The target is a DUF4375 domain-containing protein from Paenibacillus.

Target sequence: MILRRISKDLLIESPYEEWNAFIDLIAMEEYEDLNQIQRIAHLCFWYDSEVQNGGHIQYFENKGTEKVNETINALKSLGASKQADILGEAYRQYSLKIRKTINTVLGFVMASREGEYERFDNQYYDCEPNVTELLEKYFVANKEHFVELV

Starting binder sequence, an 80-residue minibinder: MGLEIIFFPFMNIKIYEEGGKLKVDVFNANGAVTYDSVEDFIEEVKEEIEEYEENAEDEDYRIAAEQLKELVKRLEEVLK

Folding the sequences together gives this model.
């Protein structure tokens, strides 16, 4: 099991370093090297990060669709049921037609400005609790799966 | 050292240390390219900005150029 190691002394001086280590693990380690508990946080973090940056079209074009169904289940496990429903609906719409590969930033801007996913993005941004808040709770409940104090 | 992920339209950007130097992987669902330095990647992005600026009368090109300029600022912060 891959873990981040943090000294107890560091946490006294900089309590936020525990959260930073959690995020570093779930962002930087490969999906294949993570266990099931870690994968839940990993999938939710990447989905949330892509949508926050550029909406659902960015998520689909950057990450592809291979792990969408697993991500939906991870969101449900996290307690992000509204976000899971939104992703499911956006994915059904994404799957409805054959799409040209976006291969430039210009191509992405053009596709994004068509607004196809704008409704799903707005619904996602309005969700309470948001995925970051739920990841915080998930981390607190499962700290031993991410961080080892030394 | 200096590990960072930048989430960006069309591309994810991973900056990592290898052999004491920062390298950059740029990737999306369709493929990946590795740059030997952050500076090399910045140069590539600046060339694309210049291309888009040649067509800045078109709003799509103008928006794309602005996005890439923000990326350059973010990458320059990594070098500081």
């Amino acid at each position: 099991m891959i873990l981040r190691r943090i000294s107890k002394d560091l946490l006294i001086e900089s309590p936020y370093e525990e959260w930073n280590a959690f995020i570093d693990l779930i962002a930087m380690e490969e999906y294949e090297d993570l266990n099931q508990i870690q994968r839940i946080a990993h999938l939710c973090f990447w989905y949330d990060s892509e949508v926050q940056n550029g909406g659902h079209i960015q998520y689909f074009e950057n990450k592809g669709t291979e792990k969408v169904n697993e991500t939906i289940n991870a969101l449900k496990s996290l307690g992000a049921s509204k976000q899971a429903d939104i992703l499911g609906e956006a994915y059904r719409q994404y799957s409805l037609k054959i799409r040209k590969t976006i291969n430039t930033v210009l191509g992405f801007v053009m596709a994004s400005r068509e607004g196809e996913y704008e409704r799903f993005d707005n619904q996602y941004y309005d969700c309470e609790p948001n995925v970051t808040e739920l990841l915080e709770k998930y981390f607190v409940a499962n700290k031993e799966h991410f961080v080892e104090l030394v | 050292m200096g590990l960072e992920i930048i989430f960006f339209p069309f591309m994810n950007i991973k900056i990592y240390e290898e052999g004491g130097k920062l390298k950059v992987d740029v990737f999306n669902a369709n493929g990946a390219v590795t740059y030997d330095s952050v500076e090399d990647f910045i140069e590539e992005v600046k060339e694309e900005i210049e291309e888009y600026e040649e067509n800045a009368e078109d709003e799509d090109y103008r928006i794309a150029a602005e996005q890439l300029k923000e990326l350059v600022k973010r990458l320059e912060e990594v070098l500081k």

The structures and the changes in binding described here are all computed by a model; none has been measured.

### Mutant 1: p.Met1Gly with p.Asn12Asp

Should p.Met1Gly plus p.Asn12Asp, made in the starting design, be avoided?

Result: No, the pair is predicted to boost binding, and it becomes the baseline. Residue 1, in a loop, has no steady target contact before or after. On strand 2, Asn12 lies against the target's Trp46 and Asn62 and hydrogen-bonds to Glu50 and Asn62. Asp12 keeps both neighbours and the Asn62 bond, but brings a negative charge close to Glu50. Elsewhere, the backbone of binder Phe10 gains a hydrogen bond to Asn62, while Phe7 loses its contact with Glu50. The new backbone bond may help, but the contacts don't settle the cause, and neither mutation can be credited alone.

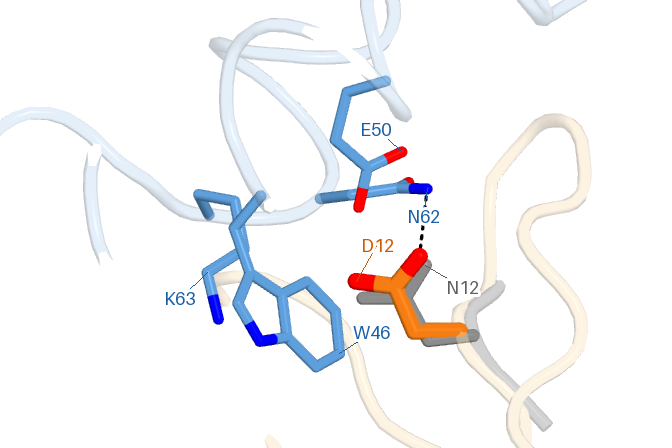
Close-up of p.Asn12Asp, with the old side chain in gray, the new one in orange and the target's Trp46, Glu50, Asn62 and Lys63 in blue. In every panel, a dashed line is a polar contact in that particular model; some don't hold up in repeat predictions, and the text doesn't count them.

### Mutant 2: p.Glu59Arg with p.Asp60Tyr

In terms of binding, is the p.Glu59Arg, p.Asp60Tyr variant an improvement or a regression over the running best?

Result: A regression, by prediction, so the baseline stays. Both residues sit on helix 2, where Glu59 and Asp60 each form a salt bridge with the target's Arg113. Arg59 finds no steady contact. Tyr60 still rests against Met110 and now Arg113, but has no charge to offer. The likely reason is the loss of two negative charges facing a positive one. The pair was tested together, so their shares are unknown.

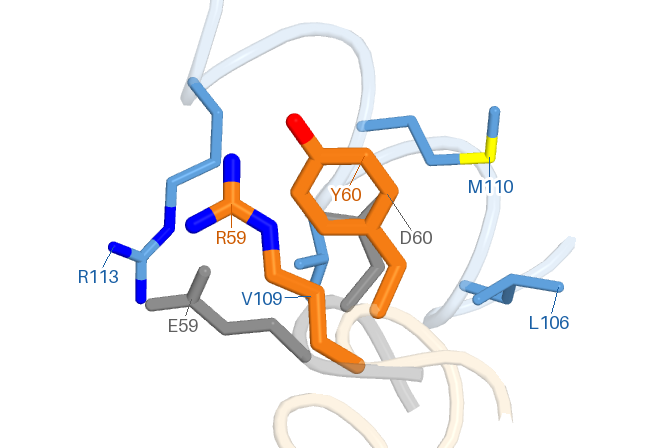
Close-up of p.Asp60Tyr and p.Glu59Arg, with the target's Leu106, Val109, Met110 and Arg113.

### Mutant 3: p.Met11Ile with p.Asp12Val

Should I prioritize p.Met11Ile plus p.Asp12Val when choosing which binders to make?

Result: No, deprioritize it; predicted binding falls a long way, and the baseline is unchanged. Both positions are on strand 2. Met11 gives up its backbone hydrogen bond to the target's Asn62, though Ile11 gains contact with Val105. Val12 still meets Trp46 but loses Asn62 altogether. The disturbance spreads: the backbone bond of Phe8 moves from Asn62 to Asn53, and Lys14 loses both its hydrogen bond to the backbone of Met28 and its salt bridge with Glu30. One plausible factor is that valine's side chain cannot hydrogen-bond as aspartate's does.

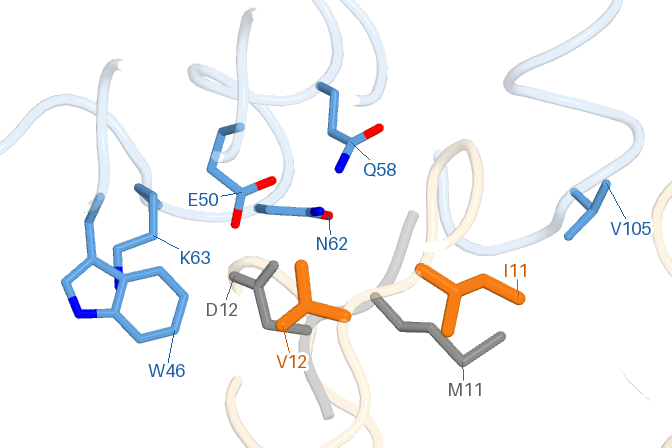
Close-up of p.Asp12Val and p.Met11Ile, with the target's Trp46, Glu50, Gln58, Asn62, Lys63 and Val105.

### Mutant 4: p.Glu4Phe with p.Asp12Tyr

How is the thermodynamic favourability of binding affected by p.Glu4Phe plus p.Asp12Tyr?

Result: It is predicted to go down sharply, and the baseline stands. Phe4, on strand 1, only grazes the target's Met28, where Glu4 had no steady contact. Tyr12, on strand 2, lies against Trp46, Asn62 and Lys63 but loses the hydrogen bond to Asn62. Around it, the backbone of Phe10 loses its bond to Asn62, Lys14 loses its bond to the backbone of Met28, and Phe27 leaves Trp46. Tyrosine's greater bulk may be what disturbs these neighbours, though Phe4 could contribute.

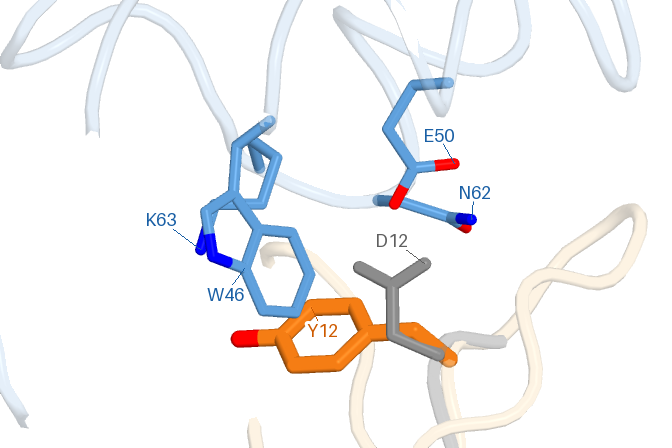
Close-up of p.Asp12Tyr, with the target's Trp46, Glu50, Asn62 and Lys63.

### Mutant 5: p.Leu3Ser with p.Phe7Val

Could p.Leu3Ser plus p.Phe7Val weaken the interaction with the target?

Result: Unlikely; the pair is predicted to strengthen it, and both mutations join the baseline. Leu3, in a loop, only skims the target's Met28; Ser3 sits against it and hydrogen-bonds to Asp24. On strand 1, Val7 gives up Phe45 but keeps Trp46, Ser49, Asn53 and the backbone hydrogen bond to Asn53, and adds contact with Glu50. Asp12 also gains a salt bridge with Lys63. The small polar serine plausibly suits the spot beside Asp24, but the two mutations' effects are not separated.

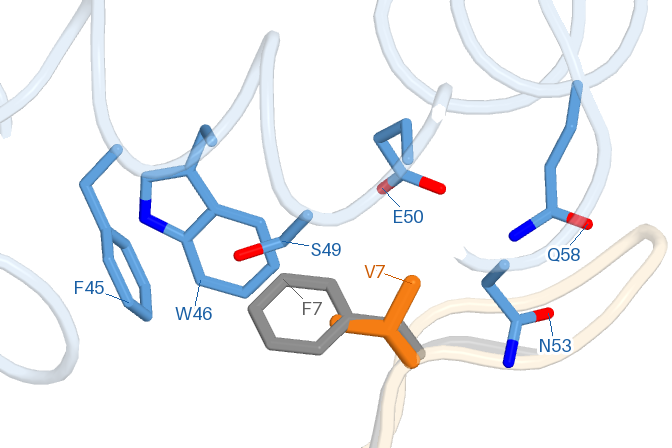
Close-up of p.Phe7Val, with the target's Phe45, Trp46, Ser49, Glu50, Asn53 and Gln58.

### Mutant 6: p.Phe10Ile

Is the p.Phe10Ile variant predicted to be the better binder here?

Result: Yes, predicted better, and it becomes the baseline. Phe10 sits in a loop, touching the target's Ile102, Asn103, Thr104, Val105 and Phe108. Ile10 drops the first two, yet keeps the other three and the backbone hydrogen bond to Asn62. Nearby, Pro9 gains Gln58 and Ala64 gains Val105, while Met11 loses its backbone bond to Asn62. As a lone mutation, it earns the credit itself. Perhaps the smaller side chain lets its neighbours settle closer.

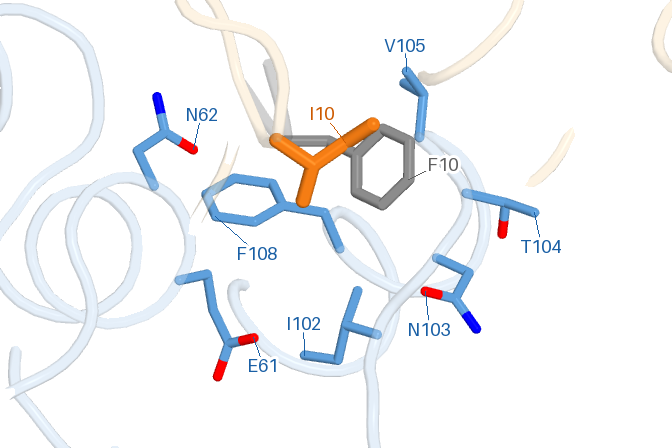
Close-up of p.Phe10Ile, with the target's Glu61, Asn62, Ile102, Asn103, Thr104, Val105 and Phe108.

### Mutant 7: p.Val7Leu with p.Asp12Thr

Should p.Val7Leu plus p.Asp12Thr be avoided?

Result: Yes, predicted binding drops, and the baseline is kept. On strand 1, Leu7 still meets the target's Trp46, Ser49 and Asn53, but loses Glu50 and the backbone hydrogen bond to Asn53. On strand 2, Thr12 hydrogen-bonds to both Glu50 and Asn62, yet the salt bridge with Lys63 is gone. Lys14 also loses its bond to the backbone of Met28. Uncharged threonine cannot replace aspartate's attraction to Lys63, which may be part of the cost; Leu7 may account for the rest.

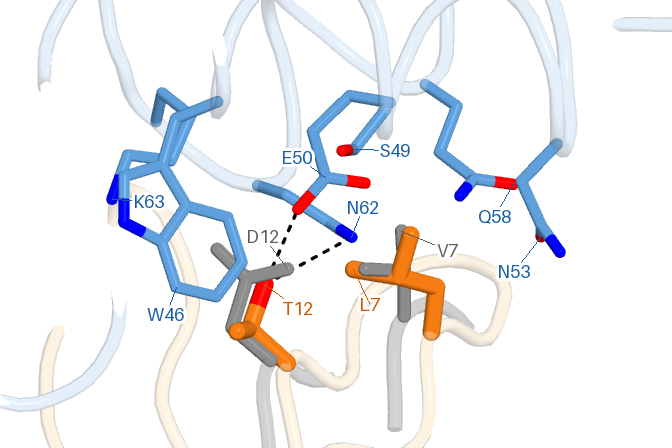
Close-up of p.Val7Leu and p.Asp12Thr, with the target's Trp46, Ser49, Glu50, Asn53, Gln58, Asn62 and Lys63.

### Mutant 8: p.Phe8Arg with p.Tyr61Phe

In terms of binding, is the p.Phe8Arg, p.Tyr61Phe variant an improvement or a regression over the running best?

Result: A large regression, by prediction; neither mutation is carried forward. In the baseline, the backbone of Phe8, on strand 1, hydrogen-bonds to the target's Asn62, and Tyr61, on helix 2, lies against Leu106. The model cannot place this mutant reliably, so there are no new contacts to interpret. Arginine's charge replacing a nonpolar ring is the more drastic change, and perhaps the more harmful, but the pair leaves that open.

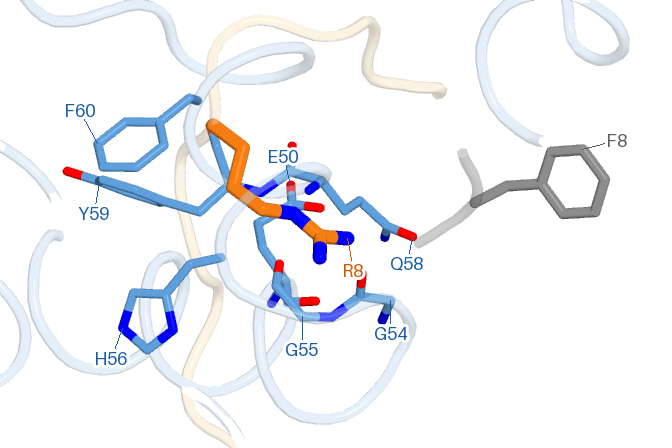
Close-up of p.Phe8Arg, with the variant laid onto the earlier design's pose and the target's Glu50, Gly54, Gly55, His56, Gln58, Tyr59 and Phe60 drawn.

### Mutant 9: p.Glu48Lys with p.Tyr52Arg

Should I prioritize p.Glu48Lys plus p.Tyr52Arg when choosing which binders to make?

Result: No, deprioritize it; predicted binding falls heavily, and the baseline remains. Both residues are on helix 1. Glu48 lightly brushes the target's Thr104 and Val105, and Lys48 reaches only Val105. Tyr52 lies against Leu106 and its side chain hydrogen-bonds to that residue's backbone; Arg52 loses the bond and keeps a faint contact. Farther off, Ile5 loses Phe45, Val7 loses Trp46 and Pro9 loses Gln58. Losing tyrosine's ring and its hydrogen bond is a likely contributor.

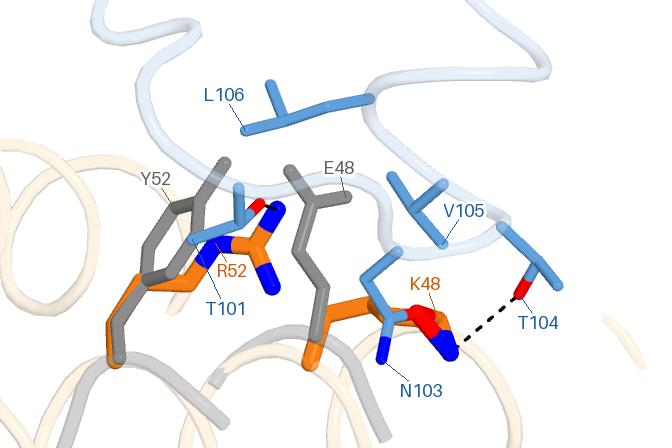
Close-up of p.Tyr52Arg and p.Glu48Lys, with the old binder laid onto the new pose and the target's Thr101, Asn103, Thr104, Val105 and Leu106 drawn.

### Mutant 10: p.Ala29Asp with p.Asn30Asp

How is the thermodynamic favourability of binding affected by p.Ala29Asp plus p.Asn30Asp?

Result: It is predicted to go down, so the baseline holds. These are neighbouring loop residues. The backbone of Ala29 hydrogen-bonds with the backbones of the target's Glu61 and Asn62; Asp29 keeps only the Asn62 link, while touching Lys63 and Gly64. Asp30 rests against Thr101, where Asn30 had only faint contacts. Ile10 also leaves Phe108, and Lys14 loses its bond to the backbone of Ala27. The lost backbone bond at Glu61 may explain part of the drop.

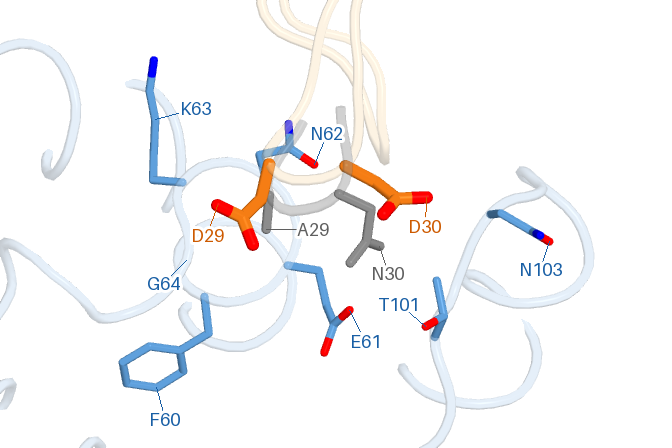
Close-up of p.Ala29Asp and p.Asn30Asp, with the target's Phe60, Glu61, Asn62, Lys63, Gly64, Thr101 and Asn103.

### Mutant 11: p.Phe8Met

Could p.Phe8Met weaken the interaction with the target?

Result: Unlikely; binding is predicted to stay similar, and the baseline keeps Phe8. This strand 1 residue hydrogen-bonds to the target's Asn62 through its backbone, and Met8 does the same. The only listed loss is binder Asn28's contact with Asn62. Since the steady contact comes from the backbone, one nonpolar side chain can probably stand in for another.

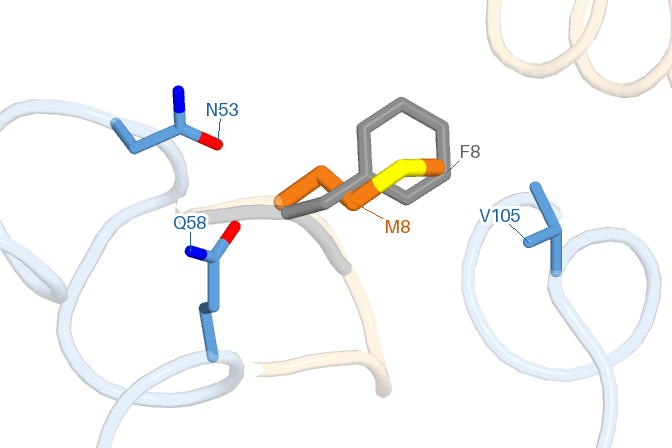
Close-up of p.Phe8Met, with the target's Asn53, Gln58 and Val105.

### Mutant 12: p.Phe8Trp

Is the p.Phe8Trp variant predicted to be the better binder here?

Result: No, predicted comparable, and the baseline is unchanged. Trp8 preserves the backbone hydrogen bond to the target's Asn62, and its larger ring adds no steady contact of its own. Binder Asn30 gains a hydrogen bond to Asn103, without a visible benefit overall. The extra size seems to be neither needed nor harmful.

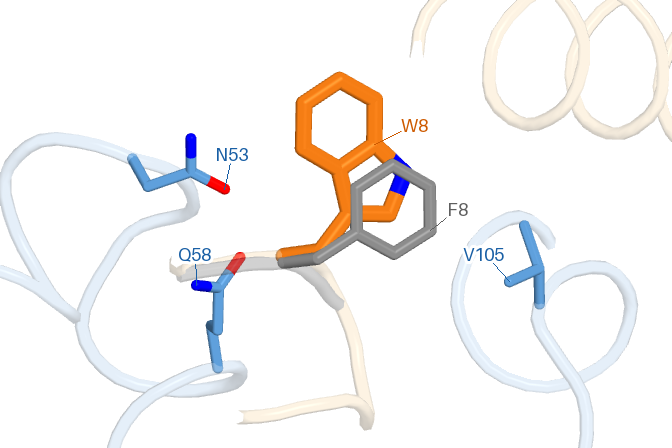
Close-up of p.Phe8Trp, with the target's Asn53, Gln58 and Val105.

### Mutant 13: p.Ile15Leu

Should p.Ile15Leu be avoided?

Result: Not necessarily; it is predicted to be neutral, and it is not adopted. Ile15, on strand 2, lies at the edge of the contact area and makes only slight contact with the target's Met28. Leu15 does likewise. The two side chains are equally large and equally nonpolar, which fits the lack of change.

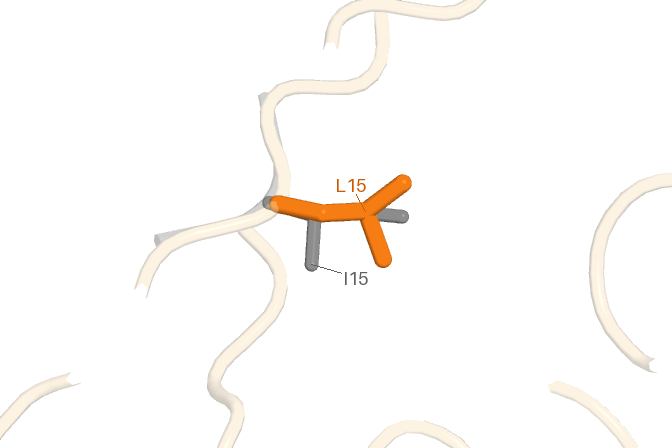
Close-up of p.Ile15Leu, where no target residue is close enough to be drawn.

### Mutant 14: p.Pro9Glu with p.Ile63Val

In terms of binding, is the p.Pro9Glu, p.Ile63Val variant an improvement or a regression over the running best?

Result: A large regression, by prediction, and the baseline stays. Pro9, in a loop, sits against the target's Gln58 and Phe108; Ile63, on helix 2, sits against Val109 and Arg113. The mutant has no dependable modelled placement, so its contacts can't be read. A charged glutamate is a poor match for nonpolar Phe108, a possible reason, but the part played by Val63 is unknown.

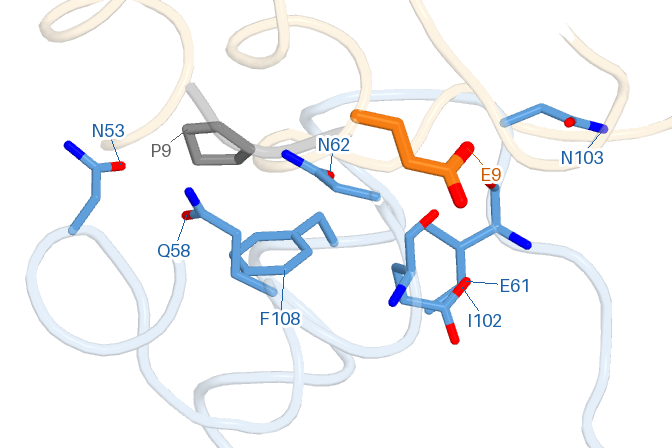
Close-up of p.Pro9Glu, with the variant laid onto the earlier design's pose and the target's Asn53, Gln58, Glu61, Asn62, Ile102, Asn103 and Phe108 drawn.

### Mutant 15: p.Glu48Asp with p.Ala64Leu

Should I prioritize p.Glu48Asp plus p.Ala64Leu when choosing which binders to make?

Result: No, deprioritize it; predicted binding falls far, and the baseline is retained. On helix 1, Asp48 loses the faint touch on the target's Thr104 and Val105. On helix 2, Leu64 keeps Ala64's contacts with Val105 and Leu106 and adds Val109. Yet Val7 loses its backbone hydrogen bond to Asn53, and Pro9 loses Gln58. Leucine's extra bulk may push the binder slightly out of place, so that a local gain costs contacts elsewhere.

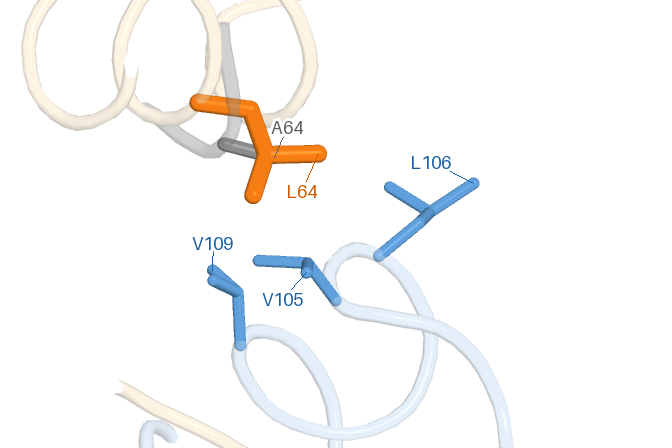
Close-up of p.Ala64Leu, with the target's Val105, Leu106 and Val109.

### Mutant 16: p.Glu4Lys with p.Ile5Pro

How is the thermodynamic favourability of binding affected by p.Glu4Lys plus p.Ile5Pro?

Result: It is predicted to be unaffected, and the baseline is left alone. Both residues are on strand 1. Glu4 grazes the target's Met28, while Lys4 grazes Asn20 and Ile23 instead. Ile5 meets Ala27, Phe45 and Trp46; Pro5 exchanges Phe45 for Met28. Proline is still nonpolar, which may be enough at this spot, though opposing effects from the two mutations could also cancel.

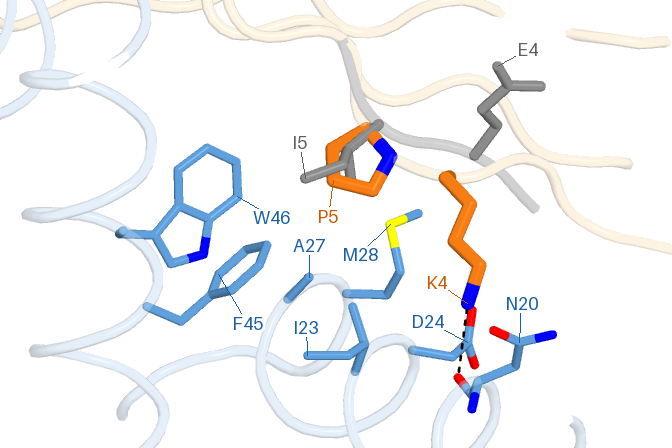
Close-up of p.Ile5Pro and p.Glu4Lys, with the target's Asn20, Ile23, Asp24, Ala27, Met28, Phe45 and Trp46.

### Mutant 17: p.Glu48Asp

Could p.Glu48Asp, now on its own, weaken the interaction with the target?

Result: Unlikely; binding is predicted to stay similar, and the baseline keeps Glu48. The shorter Asp48 loses the light touch on the target's Thr104 and Val105 but retains the charge. So faint a contact probably contributes little. This also clarifies mutant 15: its large predicted drop comes from p.Ala64Leu, or from the combination, and not from p.Glu48Asp alone.

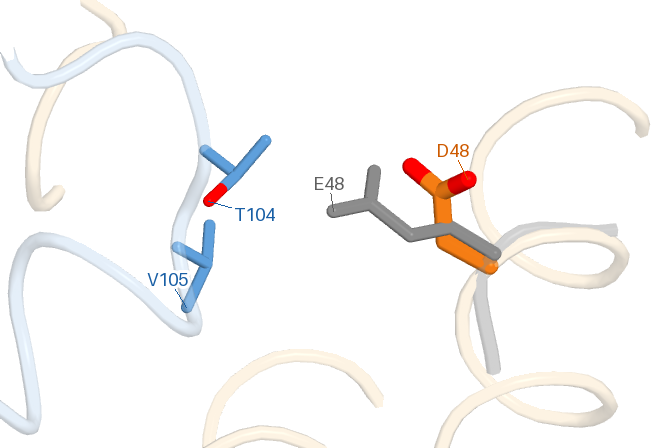
Close-up of p.Glu48Asp, with the target's Thr104 and Val105.

### Mutant 18: p.Asn30Ala

Is the p.Asn30Ala variant predicted to be the better binder here?

Result: No, predicted comparable, and the baseline is unchanged. Loop residue Asn30 lightly brushes the target's Thr101, Ile102 and Asn103, and Ala30 makes no steady contact at all. Those weak touches evidently matter little to the prediction.

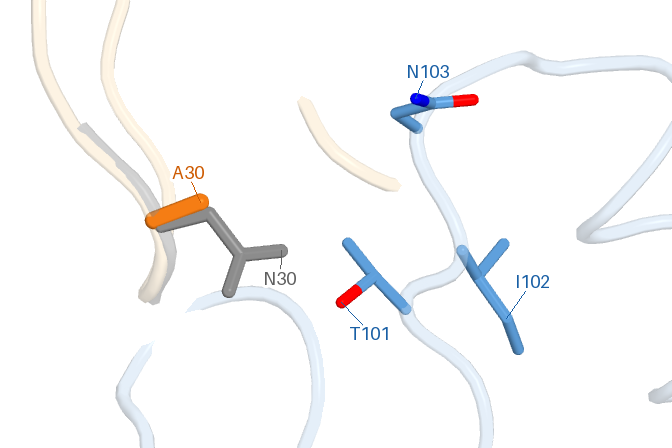
Close-up of p.Asn30Ala, with the target's Thr101, Ile102 and Asn103.

### Which design is the overall best?

Result: It is the baseline reached with mutant 6, carrying p.Met1Gly, p.Leu3Ser, p.Phe7Val, p.Phe10Ile and p.Asn12Asp. It is predicted to bind far better than the starting design.

Final binder sequence: GGSEIIVFPIMDIKIYEEGGKLKVDVFNANGAVTYDSVEDFIEEVKEEIEEYEENAEDEDYRIAAEQLKELVKRLEEVLK

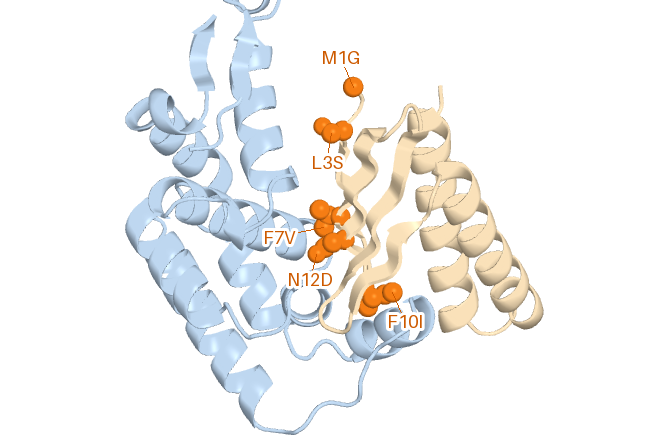
The whole final complex, with the target in pale blue, the binder in pale orange and the side chains that differ from the start as orange spheres.

### What does this target want from a binder?

Result: The predictions favor a strand edge along the target's Trp46, Asn53 and Asn62, backed by a helix against Val105, Leu106, Val109 and Arg113.

On the strands, they favor compact nonpolar side chains: valine at 7, though its gain came alongside Ser3, and isoleucine at 10, the clearest single gain. Position 12 favors aspartate, near Asn62 and Lys63; valine, tyrosine and threonine all fare worse there, each with a partner mutation. Position 8 works through its backbone and accepts phenylalanine, methionine or tryptophan, whereas arginine fails in a pair. Lys14, never mutated, reaches the backbones of Ala27 and Met28 as well as Glu30, and several weaker mutants lose part of that.

On the helices, acids at 59 and 60 suit Arg113, Tyr52 suits Leu106, and position 64 seems to need something as small as alanine.

What to avoid is charge at position 9 beside Phe108, paired acids at 29 and 30, and added bulk that gains one contact while loosening others. Positions 15, 30 and 48 tolerate the mild single changes tried, so they offer room for adjustment but little predicted gain.